Binder designs against an archaeal CRM domain-containing protein

Target sequence: MRTRASHPLFVGKGGSSVKIPDSILRQAKDASLPVTMRIGKSGLSDAVVVELEGQLSSRTLVKAKVNRGLFPREEMKQVWAYLANETSSHVVFARGNVAVFWKN

Starting binder sequence: MEEILRFVADGENAARAARAFEEEARGLGPHQRLGKRILLDLLERAAAATPEERDRIVETEMREVLRIFQASSAYRALERVVRRLAR

This is the structural model for those sequences.
Amino acid sequence: MRTRASHPLFVGKGGSSVKIPDSILRQAKDASLPVTMRIGKSGLSDAVVVELEGQLSSRTLVKAKVNRGLFPREEMKQVWAYLANETSSHVVFARGNVAVFWKN
Amino acid sequence: MEEILRFVADGENAARAARAFEEEARGLGPHQRLGKRILLDLLERAAAATPEERDRIVETEMREVLRIFQASSAYRALERVVRRLAR
């Protein structure tokens, strides 16, 4: 199945010049980084965006997990891009239903 | 969601929805700034499209976006607009 191109505003700032420090990339992939945010069947509500923003104000990295089956697998990149764009943050790791966000 | 997609599959209805949604969305909070902008852009593109291009926008791009936004206040604002206009 071919994934449709995301709406331009969903794709993270494509030409972003922000370089993610290597230490951030390593920390984001570390399996010991705990999931502190879970997105359940209520979906990507306004409250989810508020919570992510709040956690990013006090944590270097925020690891979020979306319940399996909430979105088609091919939409997960757009889901992460939406959350990053609404919180002015970056997706620094994503696999399956898990992503890690970083705000410089 | 199907109610919205059927309504905006007609160009005049898409144009009406865009105008009404822009006004309805003025009350949305700061965490829906992007959602408001994305939905309004899609409605305006659908309104300006030829019938064939509008069908493609509605059944592909708009359906995907509405699914992602389905739990948001921006989606609820659009839903209110469509229900009001379809009466």

All structures and outcomes here were computed by prediction, and none was measured in an experiment.

1. With Q32H and D41S together, the design ranked far worse than the start. The binder's loop residue Gln32 had hydrogen-bonded to target Asp46 and Tyr82, and its Asp41, in helix 3, to target His7. The variant could not be placed reliably, and neither substitution could be blamed alone.

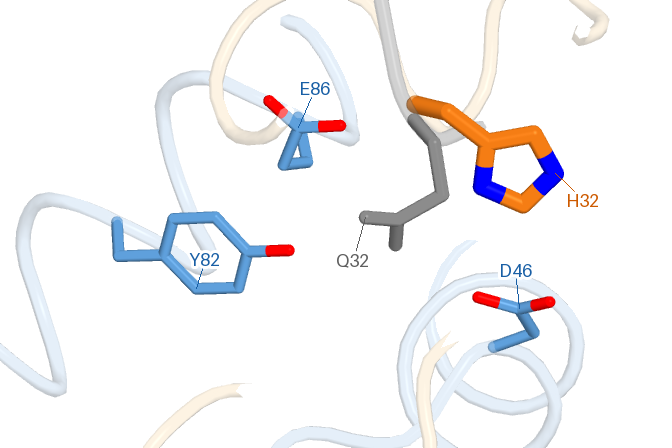
Q32H is shown with the old side chain in gray, the new one in orange, and target Asp46, Tyr82 and Glu86 in blue. These views use one predicted model apiece and draw its polar contacts as dashes; the text follows the consensus of the predictions, so the two can differ.

2. A71G left the ranking about level and was not kept. The loop alanine had rested against target Gly43 and Ser45, whereas glycine formed a backbone hydrogen bond with target Ser42. The binder shifted, gaining contact with target Leu44 but losing its hydrogen bond to Tyr82, so gains and losses may have cancelled.

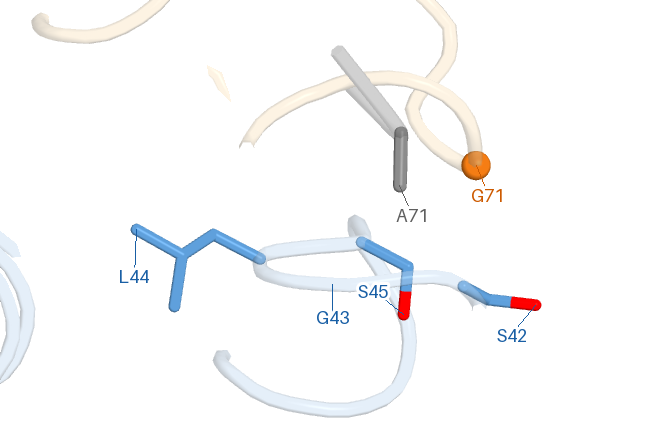
A71G is shown beside target Ser42, Gly43, Leu44 and Ser45.

3. V65Q, in helix 4, made no appreciable difference and was set aside. Glutamine exchanged valine's contact with target Phe10 for a hydrogen bond to target Gln78. Binder Ile68 and Phe69 also lost touch with Phe10, suggesting that the polar gain only offset the lost packing.

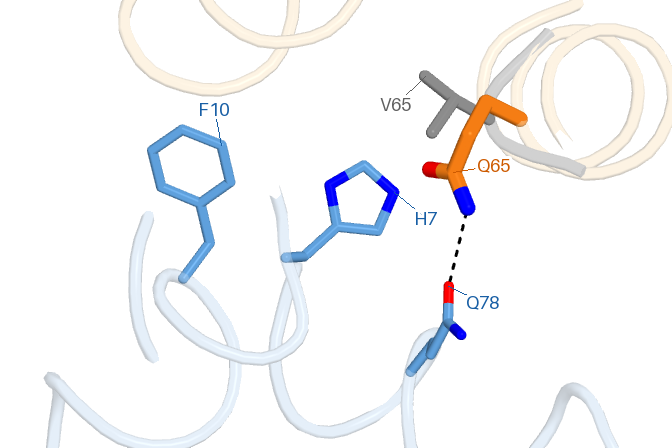
V65Q appears with target His7, Phe10 and Gln78.

4. The modelled interface deteriorated with R67T. In helix 4, the arginine had lain against target Pro72 and formed a salt bridge with target Glu75. Short, neutral threonine probably could not replace these contacts, although its own position was uncertain.

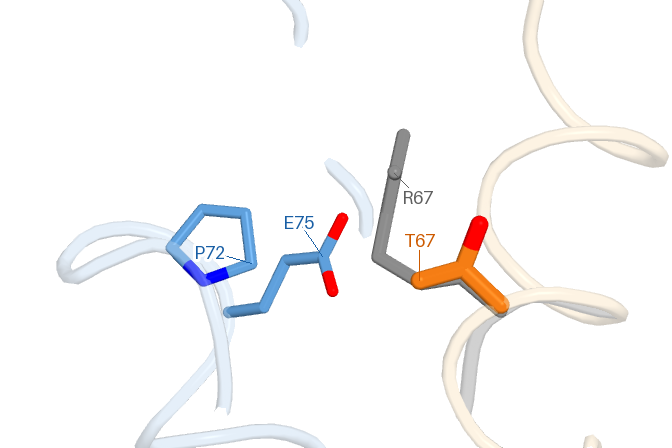
R67T is drawn with target Pro72 and Glu75.

5. Q32R alone ranked far worse. Glutamine's hydrogen bonds to target Asp46 and Tyr82 gave way to no dependable arrangement. Arginine could in principle pair with aspartate, but it may have been too bulky for this site.

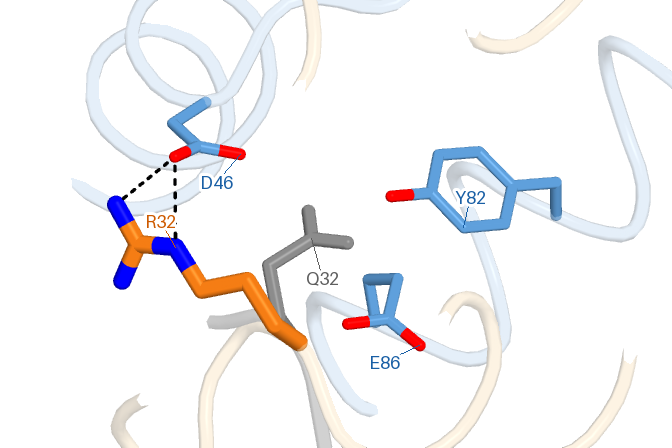
Q32R appears beside target Asp46, Tyr82 and Glu86.

6. The design carrying H31N ranked worse. The loop histidine had covered target Val49 and Val50 while hydrogen-bonding to Glu53 on the same helix. The new complex was too uncertain to read, but asparagine plausibly offered the valines less surface than a ring did.

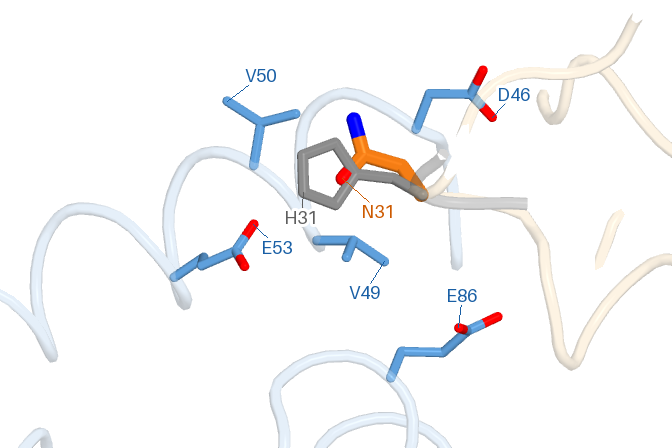
H31N is shown with target Val49, Val50 and Glu53.

7. Combining I38F and R67H left the modelled interface about as good, and the start remained the running best. In helix 3, phenylalanine kept isoleucine's contacts with target Leu9 and Phe10 but not His7. Binder His67 met target Phe71 and replaced the salt bridge to Glu75 with a hydrogen bond, hinting that a formal charge was dispensable there.

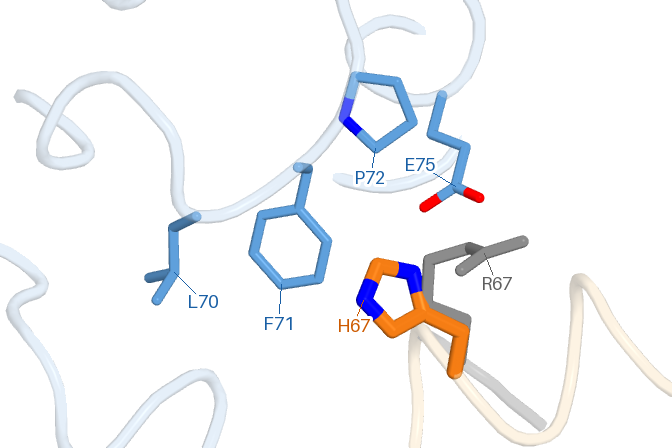
R67H is drawn beside target Phe71, Pro72 and Glu75.

8. S73Y, in helix 5, made the modelled interface deteriorate sharply. Serine had hydrogen-bonded to target Asp46 through both backbone and side chain. No trustworthy placement emerged for the variant, possibly because a large ring could not fit that close pairing.

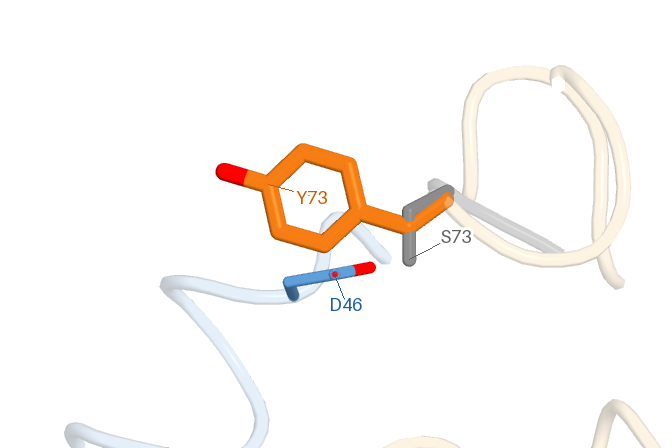
S73Y, overlaid on the earlier design's pose, appears with target Asp46.

9. With F69L the design ranked far better and became the running best. The helix 4 phenylalanine had touched target Phe10 and Tyr82, and leucine kept only Tyr82. Meanwhile binder Ile68 gained packing against Tyr82, and binder Glu64 against target Gln78. The smaller hydrophobic side chain probably let its helix settle more snugly against the target's aromatic rings.

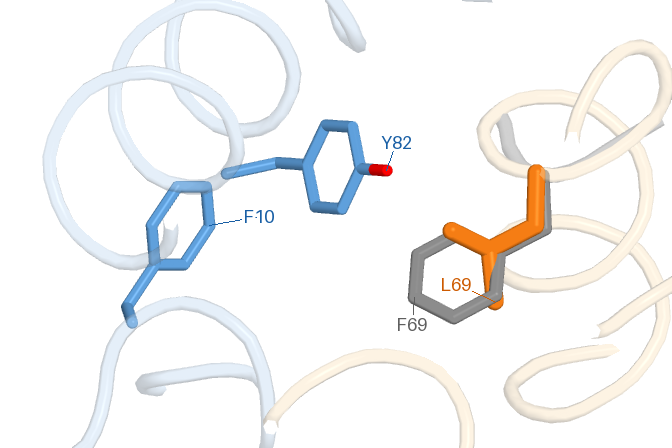
F69L is shown with target Phe10 and Tyr82.

10. Adding R37W left the rank essentially unchanged, and it was not carried forward. In the running best, this helix 3 arginine had no consistent partner on the target. Tryptophan reached target Leu9, but that extra hydrophobic contact apparently counted for little.

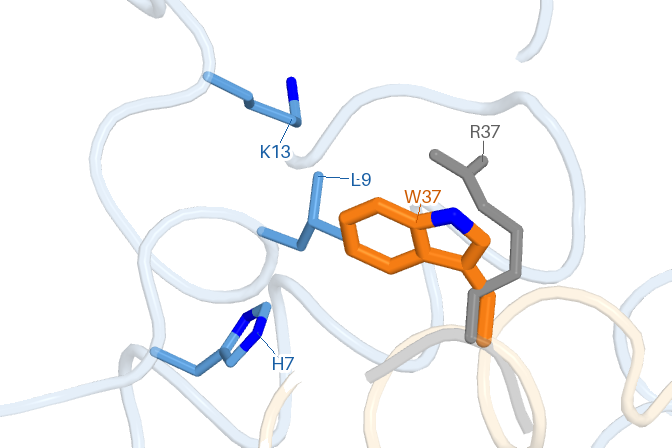
R37W appears with target His7, Leu9 and Lys13.

11. Together, E64R and S73R ranked far worse. Binder Arg64 removed a like-charge pairing with target Glu75 but lost the hydrogen bond to Gln78. Binder Arg73 kept the backbone bond to target Asp46 and traded serine's side-chain bond for a salt bridge, while binder Gln32 lost its bond to target Tyr82. Better charge matching seemingly could not repay the lost hydrogen bonds, though the two effects were not separated.

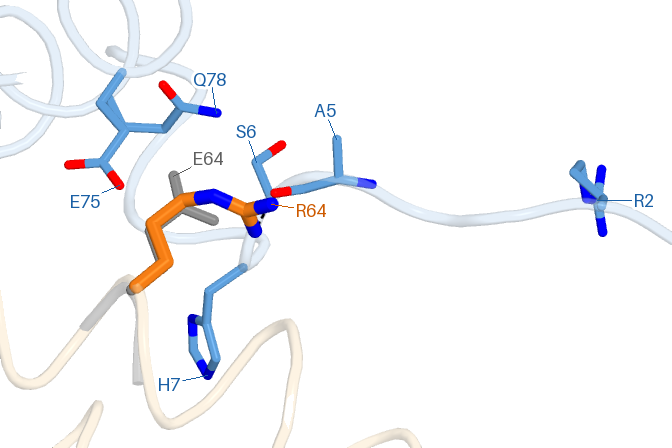
E64R is drawn with target residues including His7, Glu75 and Gln78.

12. The modelled interface improved with I38V, which joined F69L in the running best. Isoleucine had by then touched only target Leu9, whereas valine met both Leu9 and Phe10, and binder Leu34 also reached Phe10. Trimming the side chain may have let helix 3 fit this hydrophobic loop more closely.

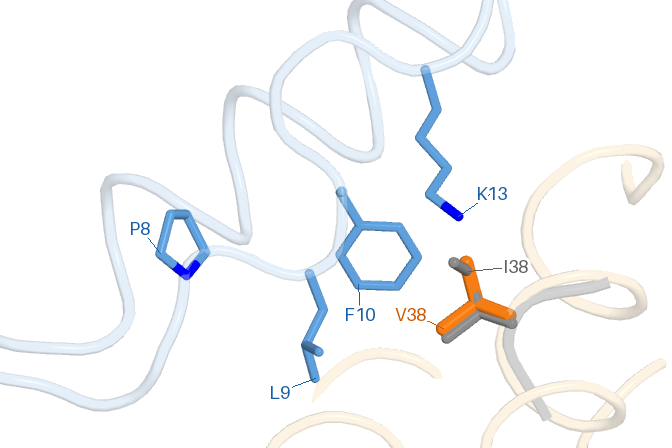
I38V is shown beside target Pro8, Leu9, Phe10 and Lys13.

13. L34G, in helix 3, ranked about level with the running best and was not retained. Glycine gave up leucine's packing against target Phe10, Lys13, Asn85 and Glu86 but preserved the backbone hydrogen bond to Glu86. The main chain therefore seemed to matter more here than the leucine side chain.

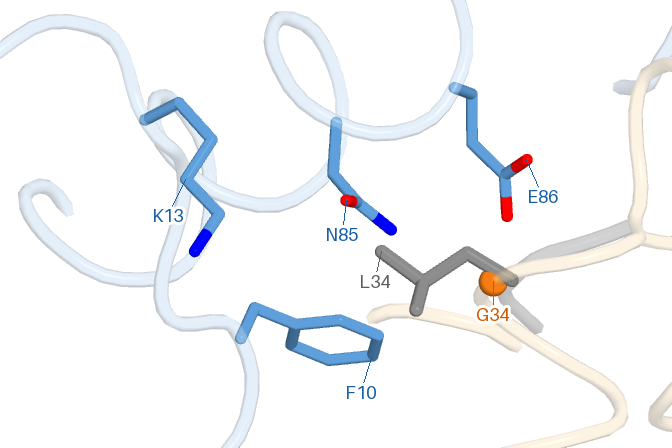
L34G appears with target Phe10, Lys13, Asn85 and Glu86.

14. When Q32I was paired with E64R, the modelled interface deteriorated. Binder Ile32 lay against target Asp46 and Val49 without glutamine's hydrogen bonds, and binder Arg64 touched target Gln78 as well as Glu75. Binder Leu34 and Val38 both lost contact with target Phe10, a possible cause that could not be assigned to either substitution.

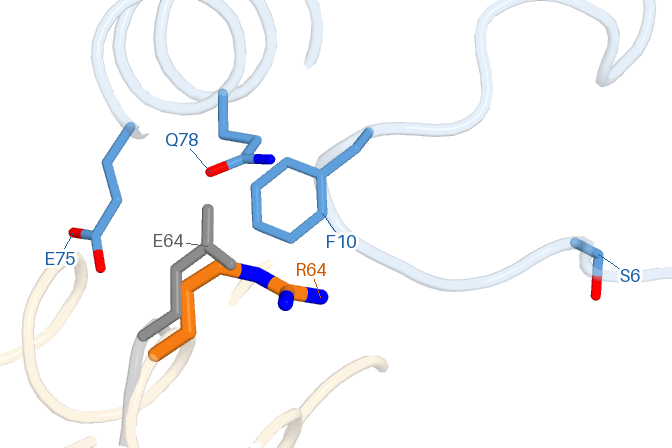
E64R is shown with target Ser6, Phe10, Glu75 and Gln78.

15. The design with L42P and L69K ranked far worse. Binder Leu42 had only grazed target Leu9, while binder Leu69 had sat against target Phe10 and Tyr82. No reliable complex was predicted. Proline could have disrupted helix 3, lysine could have brought charge into a hydrophobic patch, or both.

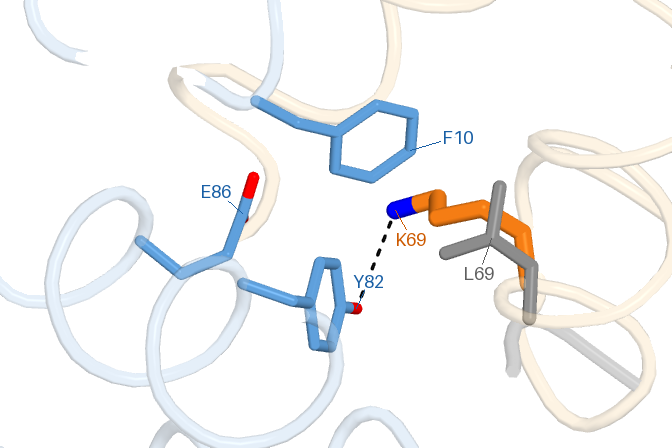
L69K is drawn beside target Phe10, Tyr82 and Glu86.

16. E64D ranked worse than the running best. The shorter acid exchanged an unfavorable proximity to target Glu75 for a salt bridge with target Arg4. However, binder Leu34 and Val38 lost target Phe10, and binder Arg33 lost its backbone hydrogen bond to target Glu86. These losses along helix 3 may have outweighed the local gain.

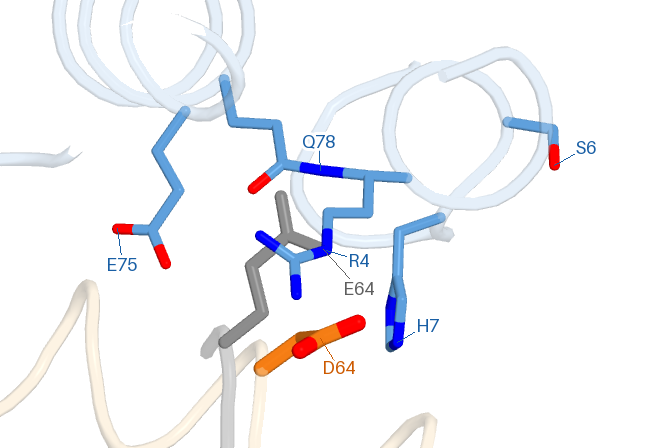
E64D appears with target Arg4, Glu75 and Gln78.

17. With Q32A and L34E the modelled interface improved, and both entered the running best. Alanine gave up the hydrogen bonds to target Asp46 and Tyr82, only brushing Asp46 and Glu86. Glutamate lost leucine's contacts with target Phe10 and Lys13, kept the backbone bond to Glu86 and added a hydrogen bond to Asn85. That bond or the reduced bulk at binder position 32 may have helped, but neither substitution was tested alone.

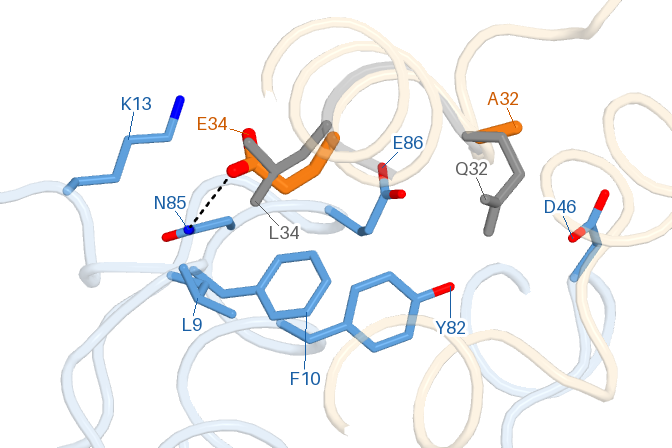
L34E and Q32A are shown with target residues including Asp46, Tyr82, Asn85 and Glu86.

18. E34Y combined with I68R ranked worse. Binder Tyr34 gained target Phe10 and Tyr82 but lost the hydrogen bond to Asn85. Binder Arg68 formed a salt bridge with target Glu75 while giving up isoleucine's contacts with Phe10 and Tyr82, and binder Leu69 also lost Phe10. Poorer hydrophobic packing by helix 4 was a plausible cause, although either substitution could have contributed.

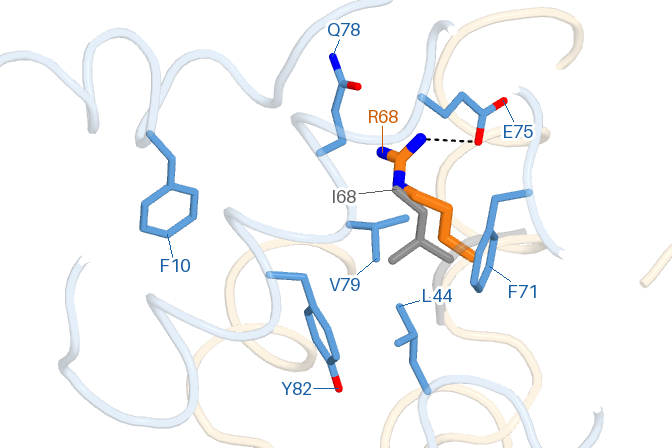
I68R is drawn with target residues including Phe10, Phe71, Glu75 and Tyr82.

The best overall was design 17, which carried Q32A, L34E, I38V and F69L. It ranked far better than the start, and its interface was predicted with confidence.

Final binder sequence: MEEILRFVADGENAARAARAFEEEARGLGPHAREGKRVLLDLLERAAAATPEERDRIVETEMREVLRILQASSAYRALERVVRRLAR

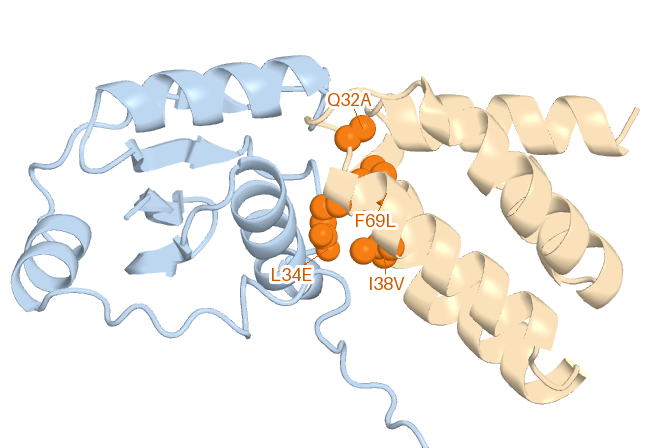
The whole final complex is shown with the target in pale blue, the binder in pale orange and the side chains that differ from the start as orange spheres.

Against this target, the predictions favored moderately sized aliphatic side chains around target Phe10 and Tyr82, supplied by binder Val38, Val65, Ile68 and Leu69. The clearest evidence came from leucine over phenylalanine at 69 and valine over isoleucine at 38. Designs with a positive charge at 68 or 69 ranked lower, though each carried a second substitution, in one case a proline within a helix.

Around that patch, the predictions favored binder His31 against target Val49, Val50 and Glu53, a small hydrogen-bonding Ser73 at target Asp46, and a residue at 67 able to bond with target Glu75. The backbone of binder residues 33 to 35 held target Glu86, and position 34 accepted leucine, glycine or glutamate. Position 32 did best as alanine, in company with binder Glu34. The predictions argued against large side chains at 32 and 73, shortening Glu64 to aspartate, and gaining a salt bridge at the expense of packing on target Phe10.